Designing a Helical Minibinder for a Cyanobacterial PIN Domain Nuclease

A largely nonpolar protein surface poses a problem of fit: burying it is favorable, but hydrocarbon offers few directional bonds to hold a partner in place. Our target, a PIN domain nuclease from Cyanophyceae, presents such a surface, formed by helices and loops with some polar groups among them. The binder has 84 residues and meets it with two helices.

Target sequence: MKVLLDTHAFLWWVADDPQISTNAKDIISNPDNEVYFSVVNAWEIIIKVGTGKLSLSEPPETYIPSRIASNQFEILPVQMSHILRINSLPNFHKDPFDRLLIAQSLVEDLSMITVDSAIGQYPIKTIW

Starting binder: MEEKEKKKEEIKELKIIIEILELFFAQVERLVEKAIRELKKNPDDEEVRENIRALEMFEKDFSEVYDEQMAEIEKRLKELEAEL

Modelled complex:
Amino acid sequence: MKVLLDTHAFLWWVADDPQISTNAKDIISNPDNEVYFSVVNAWEIIIKVGTGKLSLSEPPETYIPSRIASNQFEILPVQMSHILRINSLPNFHKDPFDRLLIAQSLVEDLSMITVDSAIGQYPIKTIW
Amino acid sequence: MEEKEKKKEEIKELKIIIEILELFFAQVERLVEKAIRELKKNPDDEEVRENIRALEMFEKDFSEVYDEQMAEIEKRLKELEAEL
Repeated sequence: MKVLLDTHAFLWWVADDPQISTNAKDIISNPDNEVYFSVVNAWEIIIKVGTGKLSLSEPPETYIPSRIASNQFEILPVQMSHILRINSLPNFHKDPFDRLLIAQSLVEDLSMITVDSAIGQYPIKTIW
Repeated sequence: MEEKEKKKEEIKELKIIIEILELFFAQVERLVEKAIRELKKNPDDEEVRENIRALEMFEKDFSEVYDEQMAEIEKRLKELEAEL
């Protein structure tokens, strides 16, 4: 299956944090699955480090690429097709990061690994 | 002495973070502006005008969140620099 990590799922997975569900871990660790990491996830992490709301063991410009590479995650850039999909999203979320991730999930036909059940209001599949 | 060196490292890291965020914001802004330009090729269609307005609203919301977050990071940088 093809899945997109939300930002918390990524952080919990790479840190082996017990907050990540057993089901999410099983999916991420399965080599038959394509696991995507969005540049939007990277943006959220870098902002939180910059504002002091998140502390990492390394600078984010080192931390993020190294964990993507060691897990063989697919990198998903922002494309014009993702931008064009935003205008068709229902207005359930105001956060532009969430809206952009949801748009990417729809365009690329990805299931989202997320603990946020409110994302299920969109016509995307969520996993937790 | 060690505390001062730690602050210098934090200042360096924040400057790198600011540069990365500026580049990413510029990329997203260019994509939104390009999408609006493509839609404006058929400006008489009511659905197209609604889509343009929705993208302009997204761009405004995105810019406001970005500006707020950057102001917070820049404030933290200025405070660290003042403590050296």

All structures and binding effects described here are computed, and none is measured. Each candidate is made from, and compared with, the best design so far, called the working design. Substitutions are always in the binder, and target residues are labelled as such.

1. L21F and F58Y are made together. L21, in helix 1, touches target W43, I46 and I47, while F58, in helix 2, meets target I86 and P96. The result is a large predicted loss, so the working design stands. F21 lacks the I46 contact; Y58 keeps its neighbors and adds a hydrogen bond to the backbone of target P96. Either enlargement may disturb the fit, and the new bond does not rescue the pair.

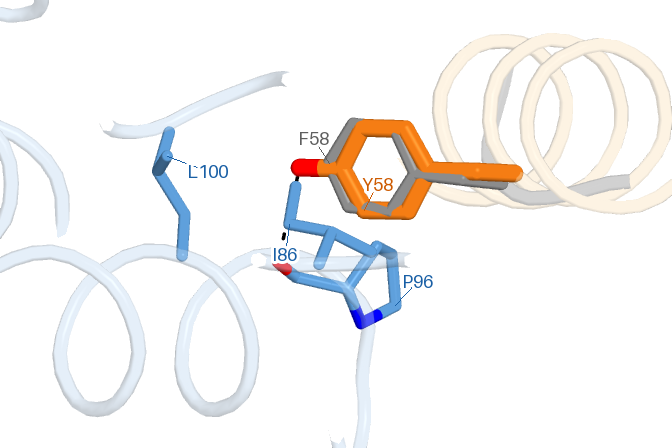
F58Y beside target I86, P96 and L100, with the old side chain gray, the new one orange and target residues blue. Dashes in these pictures mark polar contacts in a single prediction; the text goes by what most predictions agree on, which may be fewer bonds.

2. K34E reverses the charge of a helix 1 residue lying against target M80. Predicted binding is essentially unchanged, and K34 stays. Glutamate also touches M80, and binder Y66 gains contact with target W43. Methionine is uncharged, so it probably needs only the methylene groups that both side chains supply.

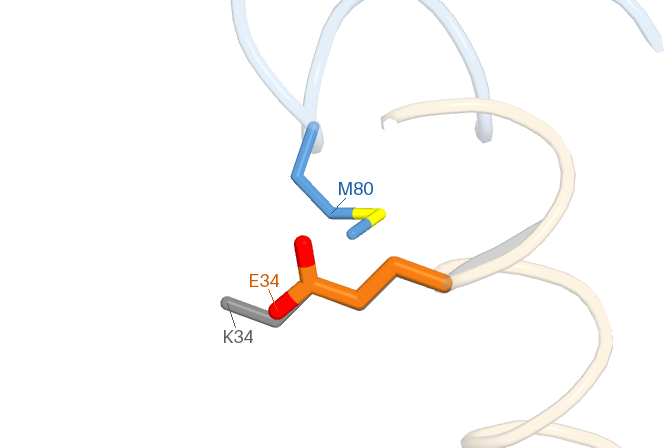
K34E beside target M80.

3. N51K alters a helix 2 residue next to target N87. By the model, this candidate is less likely to bind, and it is dropped. Lysine still touches N87, so the contacts do not explain the loss; its length or charge may be unwelcome here.

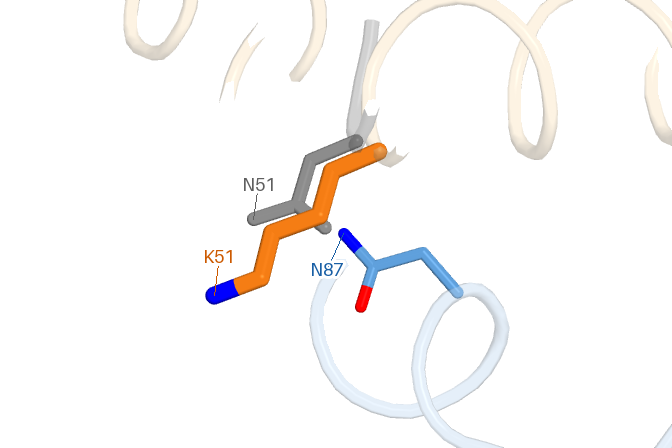
N51K beside target N87.

4. L14F and L21I both change helix 1, where L14 rests on target G50 and L21 on target W43, I46 and I47. A predicted loss follows, and neither is kept. Both new residues retain those partners. Elsewhere, binder I17 loses target G50, while binder F24 and R76 gain target V78 and T51, respectively. The larger ring or the altered branching could shift the helix.

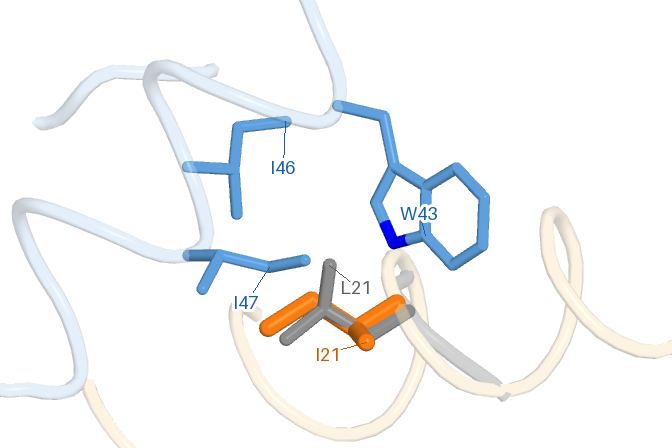
L21I beside target W43, I46 and I47.

5. I16V shortens a helix 1 residue touching target E61, and D61A removes a helix 2 carboxylate that grazes target P96. The pair makes binding less likely in the model and is discarded. V16 hardly reaches E61, and A61 remains marginal to P96. Reduced burial or the missing charge could be responsible.

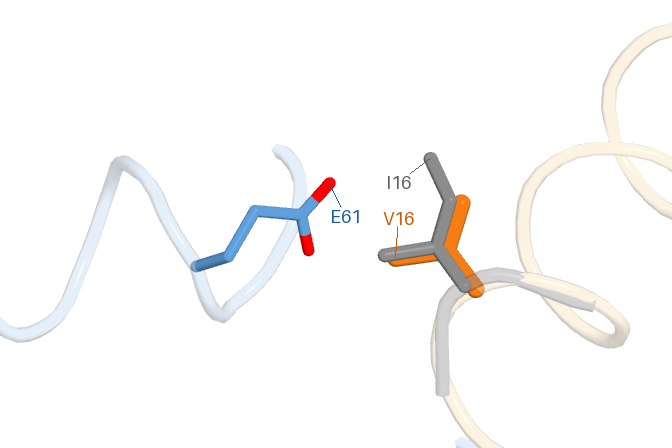
I16V beside target E61.

6. Y66H and M70L lie in helix 2. Y66 only brushes target W43, and M70 has no consistent partner on the target. The prediction hardly moves, and the working design is retained. Neither new residue holds a target contact, and binder L21 loses W43. Both positions seem peripheral to binding.

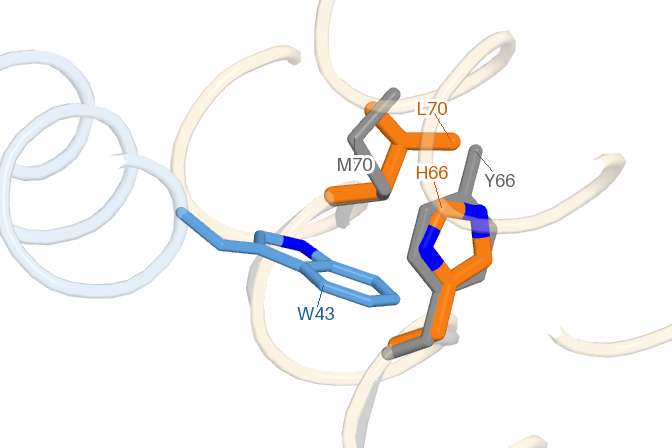
Y66H and M70L near target W43.

7. F62I replaces a helix 2 ring that contacts target W43 and P96. This candidate is more likely to bind, by the model, and becomes the working design. Isoleucine keeps both partners; binder F24 gains target A42, while binder L21 loses W43. A smaller aliphatic side chain may let the helices settle better around the tryptophan.

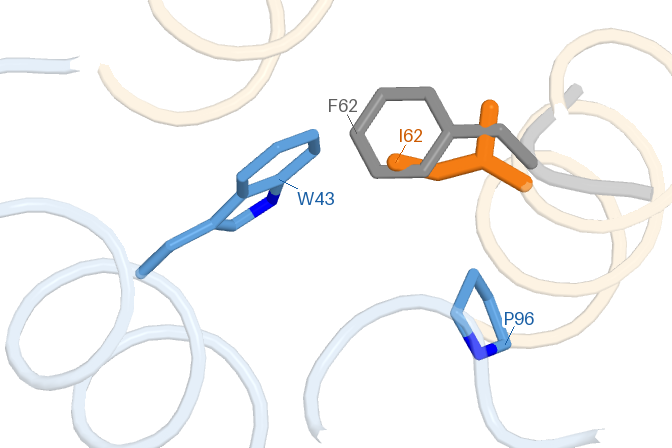
F62I beside target W43 and P96.

8. N51A and Q69N shorten two helix 2 residues, which touch target N87 and I47, respectively. Together they give a predicted gain, and both join I62 in the working design. Each retains its partner, and binder F24 now reaches target V39. Less polar bulk may ease the fit, which would agree with the loss for lysine at 51, but neither substitution can be credited alone.

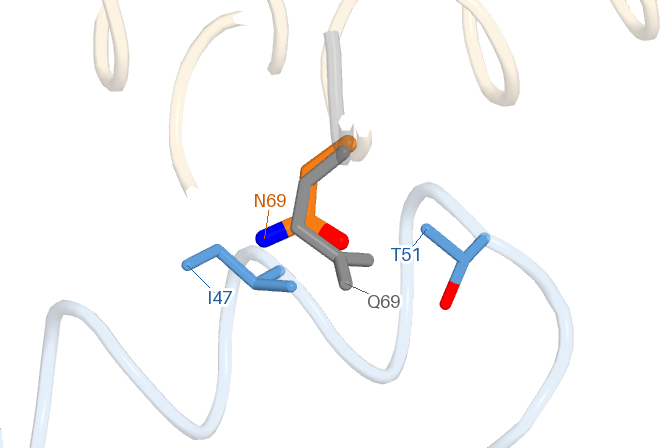
Q69N beside target I47 and T51.

9. L31Y and A54Y introduce a tyrosine into each helix. L31 nestles among target V78, Q79, M80 and I83, and A54 faces target N87. Predicted binding falls sharply, and the pair is rejected. The model cannot place this binder reliably, so new contacts cannot be assigned. Crowding at either position is plausible.

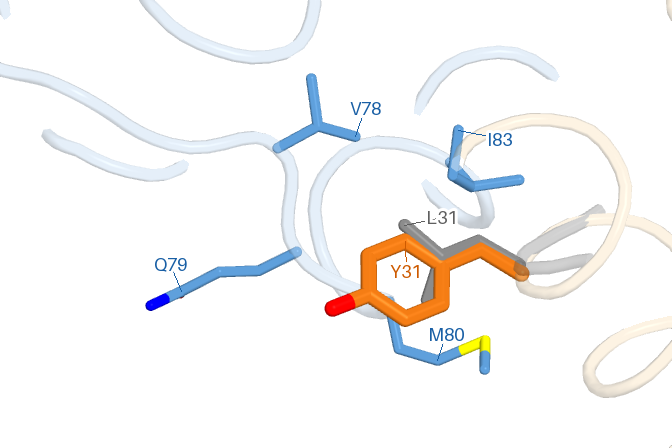
L31Y with target V78, Q79, M80 and I83.

10. I16Y enlarges a helix 1 residue that, in the working design, only skims target E61. The model finds no real difference, so I16 remains. Tyrosine makes fuller contact with E61, and binder E72 forms a salt bridge with target K53. However, binder E13, F24 and V28 lose target P59, A42 and V78, respectively, so the changes may cancel.

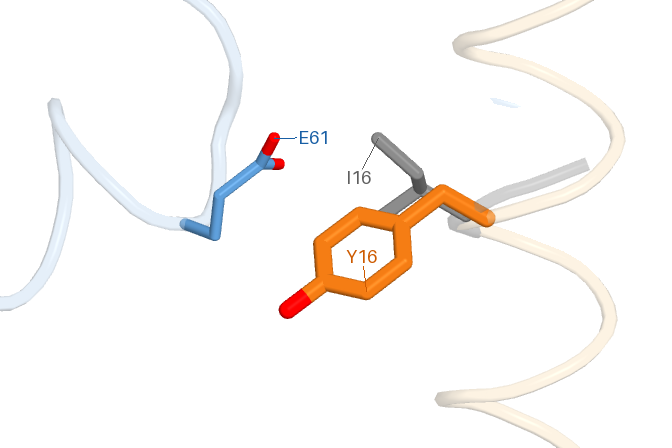
I16Y beside target E61.

11. R76S removes a helix 2 arginine that hydrogen bonds to the backbone of target V49 and G50 and touches target T51. Binding is predicted to be about as likely as before, and R76 is kept. Serine makes no lasting target contact. The arginine's bonds may do little more than repay the cost of displacing water and ordering a flexible chain.

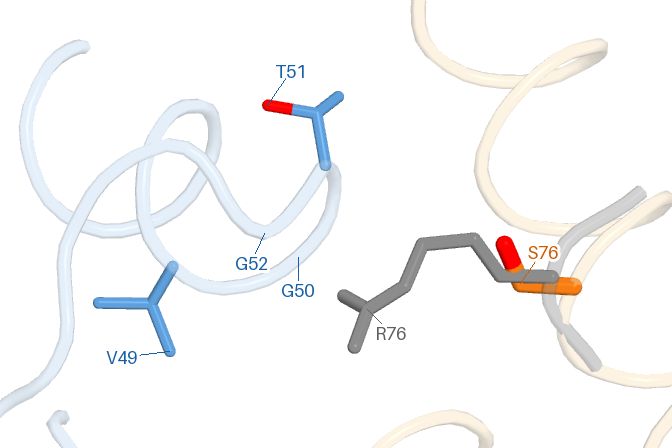
R76S near target V49, G50, T51 and G52.

12. F25H puts a more polar ring in helix 1, where F25 meets target W43. The predicted effect is neutral, and the substitution is not adopted. Histidine keeps W43; binder I62 gains target F97 as binder V28 loses target V78. Either flat ring apparently serves here.

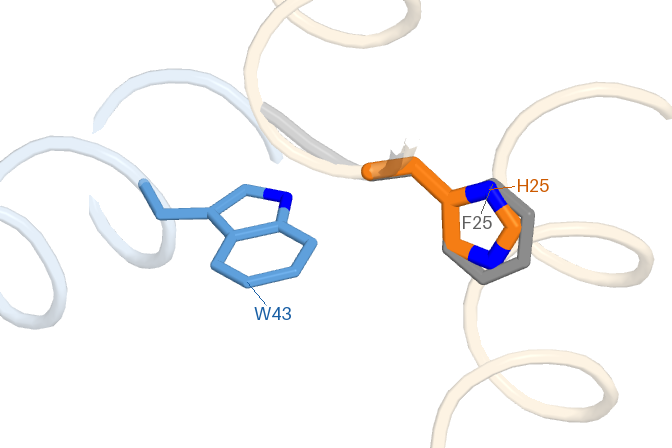
F25H beside target W43.

13. F24Y and I62L change both helices. F24 contacts target V39, A42, W43 and I46, and I62 contacts target W43 and P96. With no appreciable predicted change, the working design stays. Y24 loses V39, L62 adds target F97, and binder L55 and F58 gain target N87 and L100, respectively. Both substitutions may be tolerated, or one may offset the other.

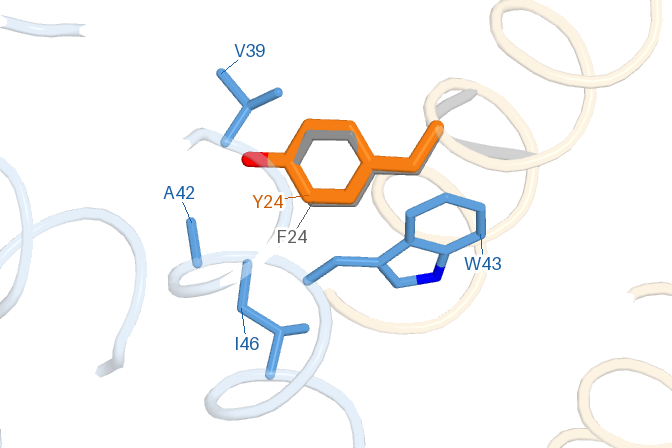
F24Y beside target V39, A42, W43 and I46.

14. N69T revisits the helix 2 position beside target I47. The model rates the two designs about equally, and N69 remains. Threonine preserves that contact. Binder I62 gains target F97, while binder V65 and I73 lose target P96 and T51, respectively. Compact size may matter more here than the particular polar group.

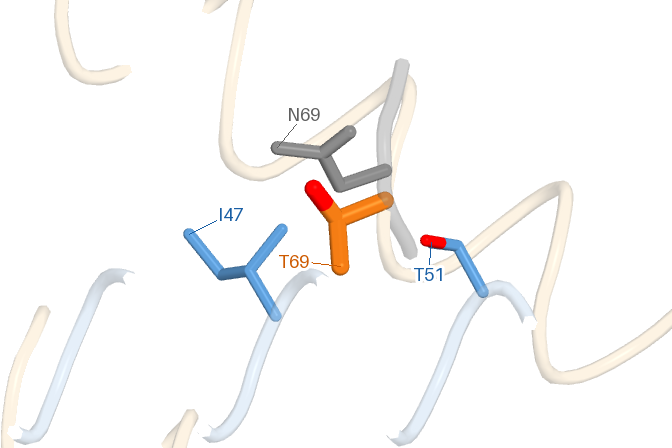
N69T beside target I47 and T51.

15. V32R places a long, charged side chain in helix 1, where valine touches target I83. This candidate is much less likely to bind, by the model, and is set aside. Arginine still meets I83, and binder L21 regains target W43, but binder F24 loses target I46 and binder V28 loses target W43 and V78. Accommodating bulk and charge at this nonpolar spot probably disrupts the neighboring packing.

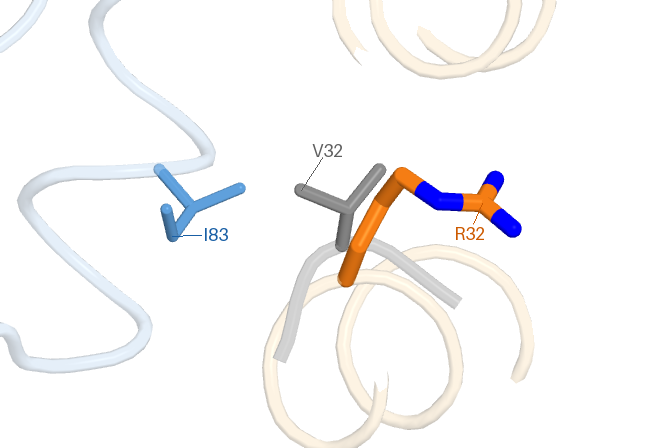
V32R beside target I83.

16. I17M and L31G are both in helix 1. I17 contacts target I46, V49, G50 and P60, and L31 contacts target V78, Q79, M80 and I83. The predicted loss is large, and neither carries forward. No dependable bound arrangement emerges. Glycine removes a side chain and tends to destabilize helices, while methionine is more flexible than isoleucine; either could contribute.

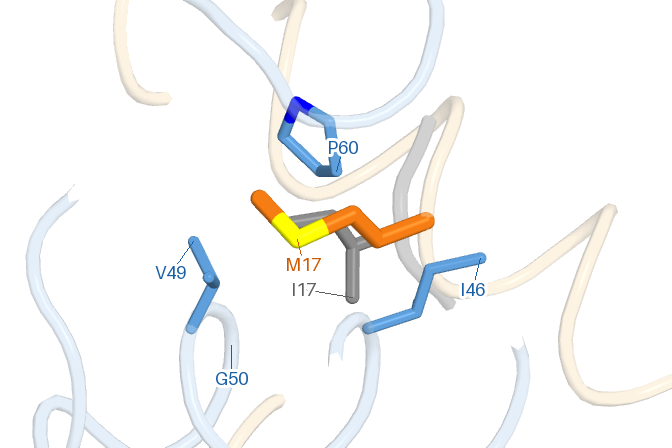
I17M with target I46, V49, G50 and P60.

17. V28Q adds an amide in helix 1, where valine meets target W43 and V78, and L55A trims a helix 2 leucine touching target I83 and I86. The model makes binding far less likely, so the working design is unchanged. The binder's placement is too uncertain to read contacts. A buried polar group, an unfilled cavity, or both could be the cause.

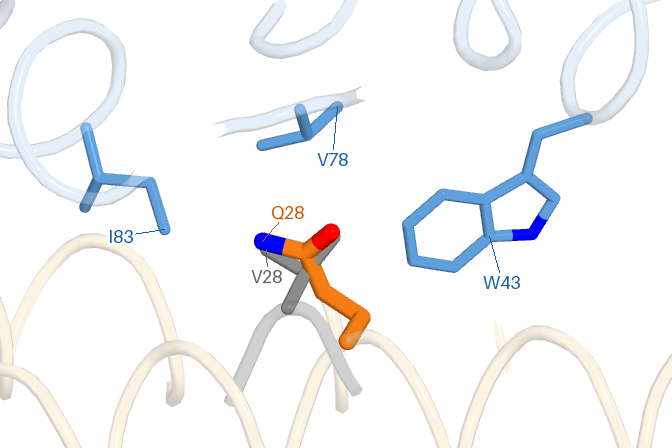
V28Q with target W43, V78 and I83.

The best design overall is candidate 8, carrying N51A, F62I and Q69N. It is more likely to bind than the start, by the model, and its interface is predicted with confidence.

Final binder: MEEKEKKKEEIKELKIIIEILELFFAQVERLVEKAIRELKKNPDDEEVREAIRALEMFEKDISEVYDENMAEIEKRLKELEAEL

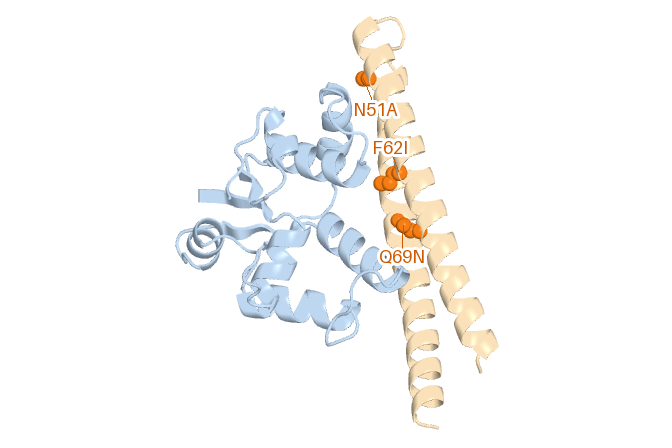
The final complex, with the target pale blue, the binder pale orange and side chains that differ from the start as orange spheres.

For this target, the predictions favor closely fitted nonpolar side chains. In helix 1, I17 and L21 cover the region around target I46, F24 and V28 flank target W43, and L31 and V32 meet target I83. In helix 2, L55 and F58 cover target I86. Most of these were changed only in pairs, so their individual importance is inferred.

The model prefers aliphatic isoleucine to phenylalanine at binder position 62, against target W43 and P96, and favors compact residues at 51 and 69 taken together. Binder positions 25, 34, 66, 70 and 76 tolerate the replacements tried.

The predictions argue against long, positively charged side chains at binder positions 32 and 51. They also discourage, on the evidence of paired substitutions, adding aromatic bulk to the fitted core, hollowing it out, or burying polar groups within it.